# Swapping side chains on a minibinder for ArsD

ArsD is a bacterial metallochaperone that delivers arsenite to an efflux transporter.

Target sequence: MKTIEIFDPSLCCSTGVCGPSVDTDLMRIASSLDKLKKQGAIILRHNLNTEPQAYIDHPLVNEQLTKFGVDILPITVVDGEIVLTKKYPTDAQLENWTGLTI

The site on ArsD was largely helical. It ran from loop residues L48, N49 and T50 through a helical stretch carrying P52, Q53, Y55, I56 and D57, and on to N62 and the segment from L65 to V70. It thus offered nonpolar side chains interspersed with hydrogen-bonding groups.

The starting design was a minibinder of 93 residues: PSREEMIDMLVEILRRVAEEYGLDPDRVRIEVDRRRGKATLYVDDEELFIAWILRRKGRPVFMFILDRGGRRDWPPIEVEEYDVEEIVEILLQ

At the outset, the binder's third strand laid W52 against target P52, L54 against target P52, Q53 and I56, and R56 against target I56, while the backbone of binder R55 hydrogen-bonded to target Q53. On other strands, binder M63 met target L48 and P52, and binder P76 met target I56. From a loop, binder W74 rested on target Y55, I56 and L65 and hydrogen-bonded to target N62.

Each mutant was compared with the best design up to that point, called the reference. All structures here, like all gains, losses and ties, were computed rather than measured.

## E47P/R56K/W74Y

The mutant E47P/R56K/W74Y was less likely to bind than the starting design, by the model. It could not be placed reliably on ArsD, so only the old contacts offered clues. Binder E47 had grazed target N49, binder R56 had leaned on target I56, and binder W74 had combined broad packing with a hydrogen bond.

Tyrosine has a smaller ring than tryptophan and holds its polar group elsewhere, while proline can disrupt a strand. Either might have hurt, as might the lysine, and the swaps were discarded together.

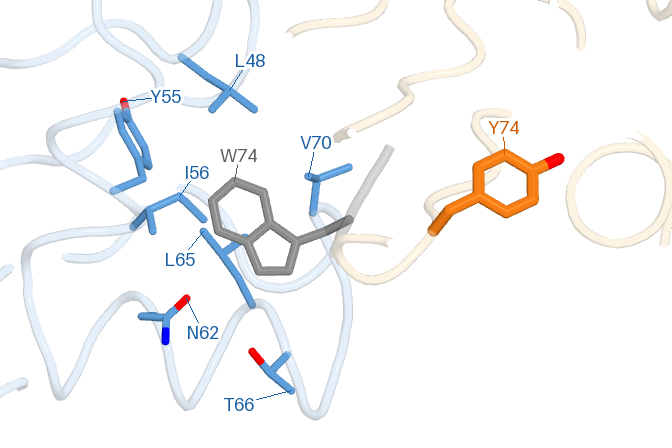
Binder W74Y is shown with the old side chain in gray, the new one in orange, and target residues including Y55, I56, N62 and L65 in blue. In every panel, a dashed line is a polar contact in that particular model; a bond that most other predictions lack is treated as absent in the text.

## M6L/Y21L/R27K

With M6L/Y21L/R27K, the predicted likelihood of binding stayed about the same. Binder positions 6 and 21 lay in the first helix and position 27 in a loop, and none held a lasting contact with ArsD before or after. The starting design remained the reference.

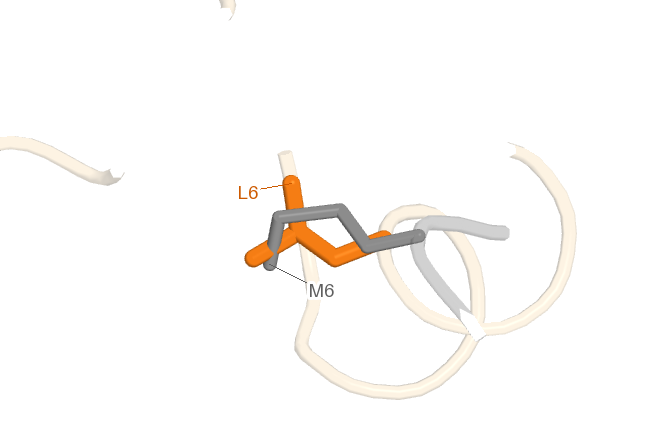
Binder M6L is shown, with no target residue near enough to draw.

## W52N

The single swap W52N made the design far less likely to bind, by the model. Binder W52, on the third strand, had covered target P52, and the mutant had no dependable pose. Aromatic faces pair well with proline rings, so the small, polar asparagine probably removed a surface that helped to seat the binder. The tryptophan was retained.

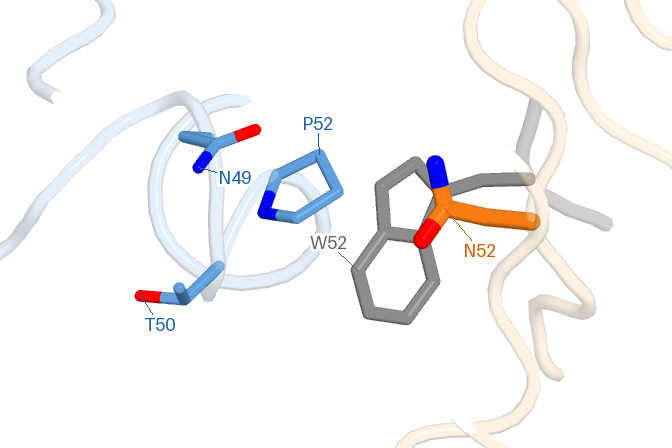
Binder W52N appears beside target N49, T50 and P52.

## P76V

The model judged P76V far more likely to bind than the reference. At this position on the binder's fifth strand, proline and valine both lay against target I56. The new contacts arose elsewhere: binder I65 reached target V70, and binder R71 hydrogen-bonded to the backbone of target T66 and K67.

Valine favors strands and has the backbone NH that proline lacks, so it may have helped the sheet and nearby loop settle against ArsD. This mutant became the reference.

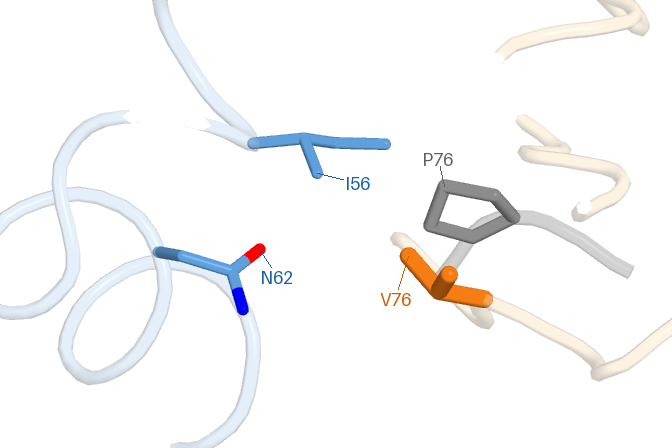
Binder P76V is shown with target I56 and N62.

## R71Q

After R71Q, binding was far less likely in the model. From its loop, binder R71 had bonded to the backbone of target T66 and K67 and lain along F68 and G69, whereas glutamine only brushed K67. The binder shifted, and its I65 and R72 lost their hold on target V70. Fresh contacts, from binder R36 to target N49 and binder W52 to target L48, did not compensate.

Arginine's long, positive side chain suits exposed carbonyls near a helix end, and the shorter, neutral glutamine apparently could not sustain that arrangement. The reference kept R71.

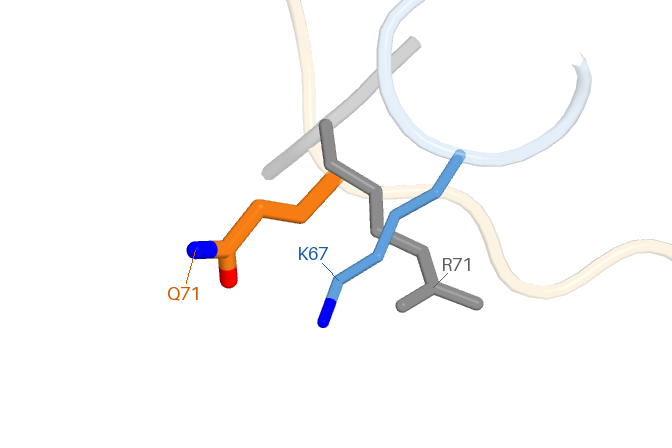
Binder R71Q is shown near target K67, with the old binder laid onto the new pose.

## R56V/D73N/W74S

The combination R56V/D73N/W74S was predicted to be far less likely to bind. In the reference, binder R56 touched target I56, binder D73 skimmed target G69, and binder W74 nestled among target L48, Y55, L65 and V70 while bonding to N62.

No trustworthy placement emerged for the mutant. Serine could replace little of the tryptophan's surface, which made W74S a likely contributor, though it was not tested alone. None of these swaps was kept.

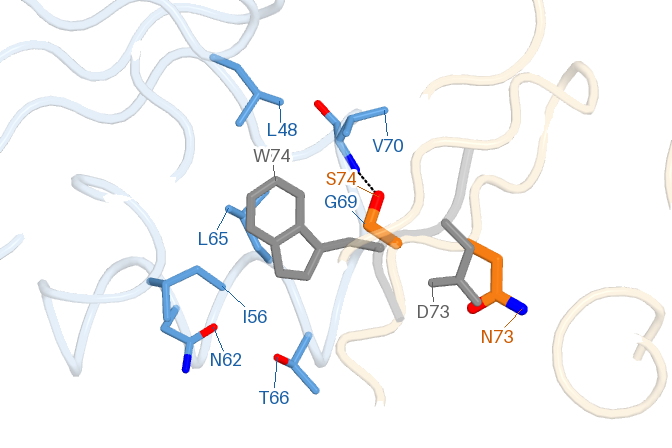
Binder W74S and D73N are shown with target residues including L48, N62, L65, G69 and V70.

## Y42F/M63L/R72G

Y42F/M63L/R72G gave a design that was more likely to bind, by the model. Binder position 42, on the second strand, had no steady partner with either ring. On the fourth strand, binder M63 had pressed on target I56, while leucine only grazed P52 and I56. Binder R72 had met target V70 through packing and a backbone hydrogen bond, while glycine made just glancing contact with G69 and V70.

Binder R56 also left target I56, and binder R71 lost its hydrogen bonds to the target backbone. These losses did not explain the gain, although glycine may have eased strain in the loop. All three swaps entered the reference.

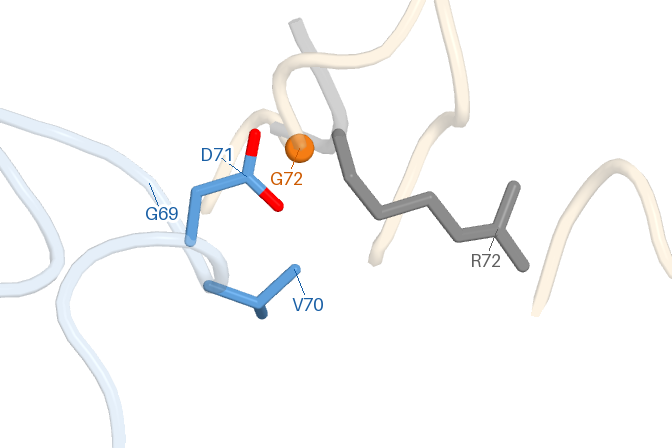
Binder R72G appears next to target G69, V70 and D71.

## K38E/L54V/L63K

By the model, K38E/L54V/L63K was far less likely to bind. In the reference, binder K38 on the second strand hydrogen-bonded to target N49, binder L54 covered target P52, Q53 and I56, and binder L63 sat at the edge of that patch.

The mutant's pose was uncertain. It reversed the charge of a hydrogen-bond donor, shortened a packing side chain and put a charge beside nonpolar surface, any of which could have been costly. The reference stood.

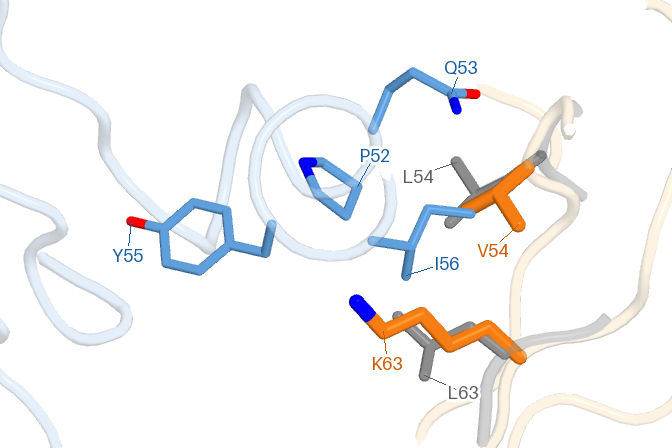
Binder L54V and L63K are shown with target P52, Q53, Y55 and I56, the mutant laid onto the earlier design's pose.

## L54F

On its own, L54F left the binder far less likely to bind in the prediction. Leucine had fitted against target P52, Q53 and I56, but with phenylalanine no convincing complex formed. Since both side chains are hydrophobic, shape probably mattered, the rigid ring being too bulky or too flat for this patch. Leucine stayed.

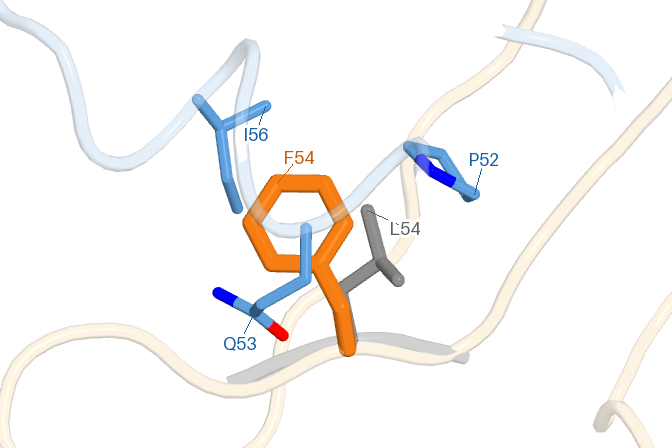
Binder L54F is shown against target P52, Q53 and I56, with the mutant superimposed on the earlier design's pose.

## R35S/I77F

The pair R35S/I77F lowered the modelled likelihood of binding. Neither binder position, 35 in a loop or 77 on the fifth strand, engaged ArsD steadily in either form. Binder R56 and V76 even regained contact with target I56, so the interface gave no clear reason for the decline. The mutant was set aside.

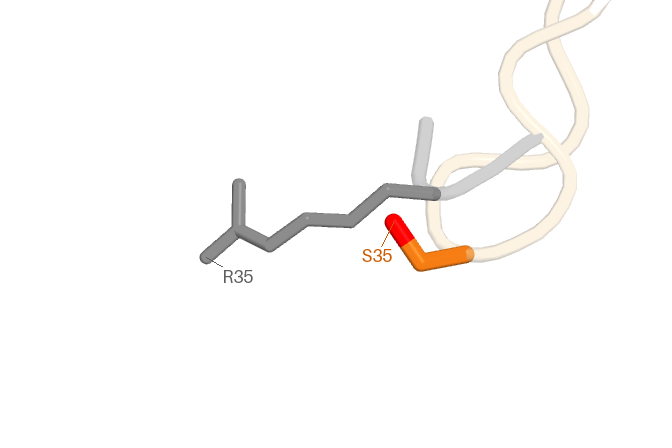
Binder R35S is shown, with no target residue within drawing range.

## Y21E/R55E

With Y21E/R55E, the design became more likely to bind, according to the model. Binder position 21, in the first helix, still made no lasting target contact. Binder position 55, on the third strand, kept its hydrogen bond to target Q53, which used the backbone and so did not require arginine. Binder W52 additionally reached target N49.

Both swaps made the binder more negative, which may have improved the charge balance around its many arginines, but neither could be credited separately. Both were carried into the new reference.

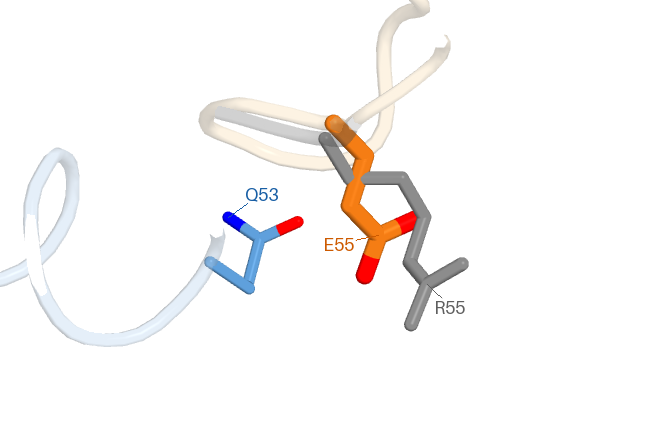
Binder R55E is shown with target Q53.

## D8E/F64I

D8E/F64I came out less likely to bind, by the model. Binder positions 8, in the first helix, and 64, on the fourth strand, lacked steady target contacts throughout. However, neighboring binder I65 lost target L48, while binder V76 gained target I56. Removing the aromatic ring may have altered the packing that supported the strand, though D8E could also have contributed. Neither swap was adopted.

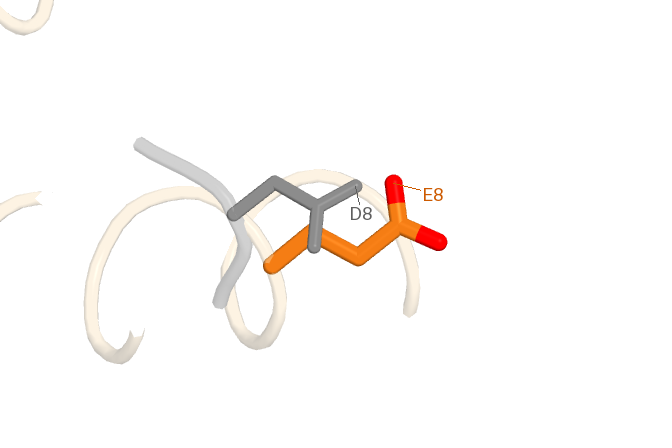
Binder D8E is shown without target residues, as none lay close enough.

## D26S/F49L

The model found D26S/F49L about as likely to bind as the reference. Binder position 26, in a loop, and position 49, on the third strand, had no persistent contact with ArsD before or after. Belonging to a strand that met the target evidently did not make every side chain essential. The reference was unchanged.

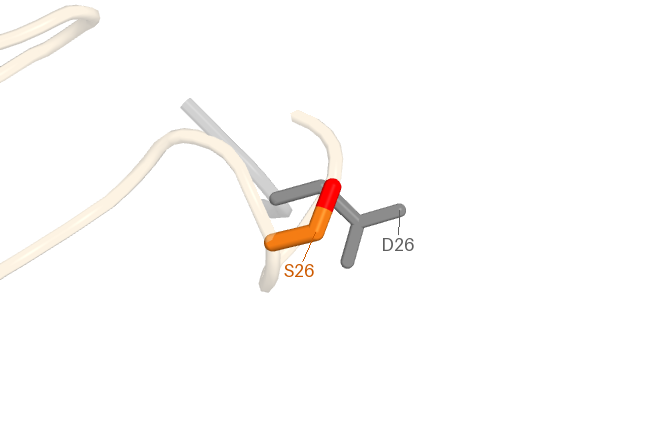
Binder D26S is shown, with the target too distant to be drawn.

## L54I/I65V/R71D

Predicted binding became far less likely with L54I/I65V/R71D. Binder L54 had rested on target P52, Q53 and I56, binder I65 had met target L48, and binder R71 had lightly touched target T66, K67 and F68. The mutant could not be positioned with confidence.

Isoleucine branches closer to the backbone than leucine, valine has less reach than isoleucine, and aspartate is a poor partner for backbone carbonyls. Each was a plausible cause, and all were dropped.

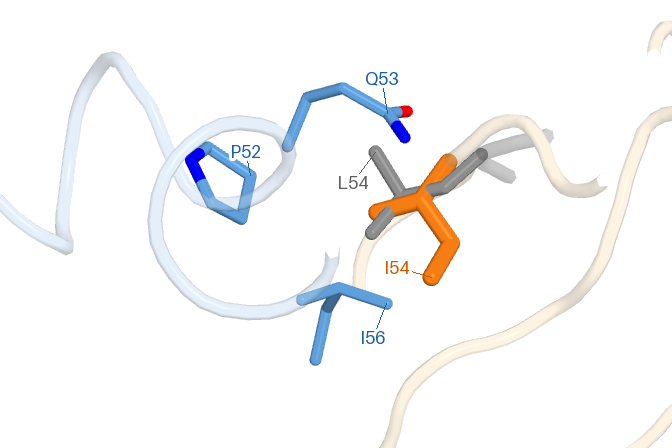
Binder L54I appears with target P52, Q53 and I56.

## W52Y/V61R/W74A

The mutant W52Y/V61R/W74A was far less likely to bind, by the model. Binder W52 had covered target N49 and P52, and binder V61, on the fourth strand, had grazed target I56. Binder W74 had spanned target L48, Y55, I56, L65, T66 and V70 and bonded to N62.

No reliable pose remained. Alanine could supply neither that breadth of packing nor the side-chain hydrogen bond, although the smaller ring at 52 and the charge at 61 may also have mattered. The reference kept both tryptophans and the valine.

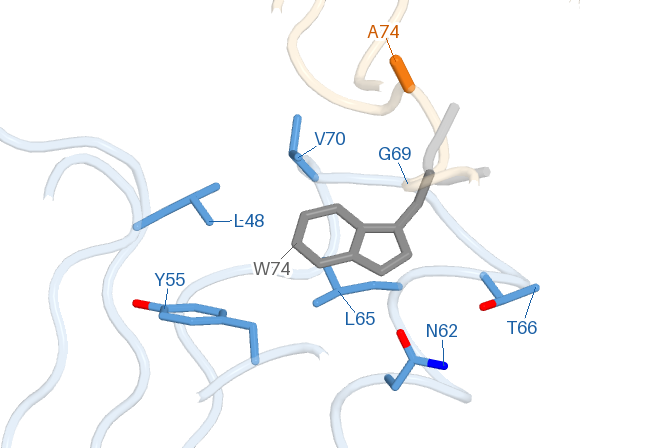
Binder W74A is shown with target residues including L48, Y55, N62, L65 and V70, the mutant laid onto the earlier design's pose.

## I77F

Tested alone, I77F made binding less likely in the model. Neither residue at this position on the binder's fifth strand contacted ArsD steadily, so the effect was presumably indirect, perhaps through the binder's own packing. The result suggested that I77F had contributed to the decline of R35S/I77F, although the reference had since changed. Isoleucine was retained.

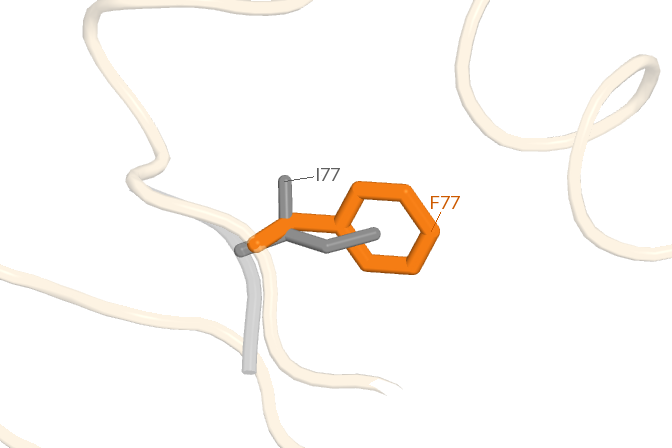
Binder I77F is shown, with no target residue close enough to include.

## R35S/D44N/E46R

For R35S/D44N/E46R, the computed chance of binding fell. Binder loop positions 35 and 44 and third-strand position 46 had no stable target contacts in either design, leaving the result without a direct explanation. The swaps were not kept.

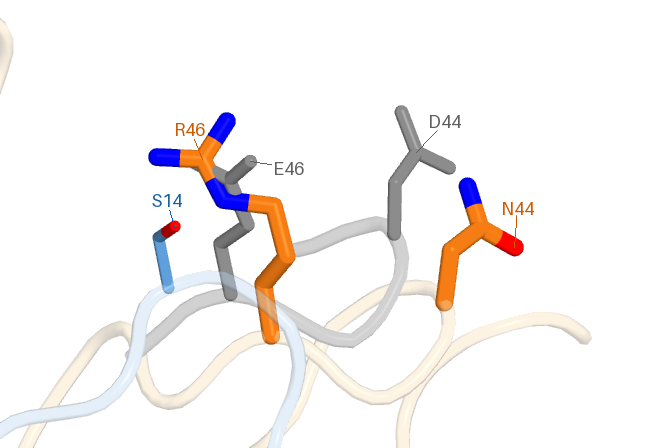
Binder E46R and D44N are shown with target S14.

## The final design

The best design was the reference established by Y21E/R55E, which carried Y21E/Y42F/R55E/M63L/R72G/P76V in all. By the model, it was far more likely to bind than the start, and its interface was predicted with confidence.

Final sequence: PSREEMIDMLVEILRRVAEEEGLDPDRVRIEVDRRRGKATLFVDDEELFIAWILERKGRPVFLFILDRGGRGDWPVIEVEEYDVEEIVEILLQ

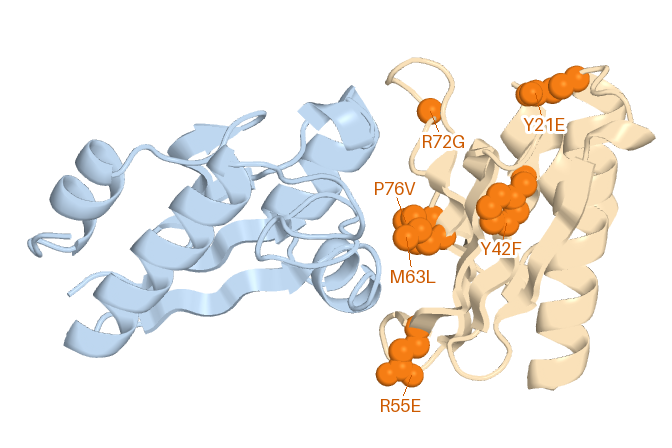
The whole final complex is shown with ArsD in pale blue, the binder in pale orange, and side chains that differ from the start as orange spheres.

## What ArsD wanted from a binder

The predictions favored well-fitted hydrophobic side chains around target P52 and I56. Single swaps supported a large aromatic, tryptophan, at binder position 52 and leucine at 54. Binder W74 made the broadest contact, between target L48 and V70, and hydrogen-bonded to target N62. Every mutant lacking it fared worse, though each carried other swaps too.

Around these, the favored design had a hydrogen-bond donor, binder K38, for target N49 and an aliphatic side chain, binder I65, for target L48. Binder position 55 met target Q53 through its backbone and accepted glutamate. Valine in place of proline at binder position 76 was the only gain traced to a single swap.

The predictions argued against a small polar residue at binder position 52 and against phenylalanine at 54 or 77. They also disfavored glutamine at 71, at least while the arginine there bonded to the target backbone. With less certainty, since the swaps came in groups, they warned against shrinking binder W74, using β-branched residues at 54, or placing charges at 61 and 63, beside the target's nonpolar patch.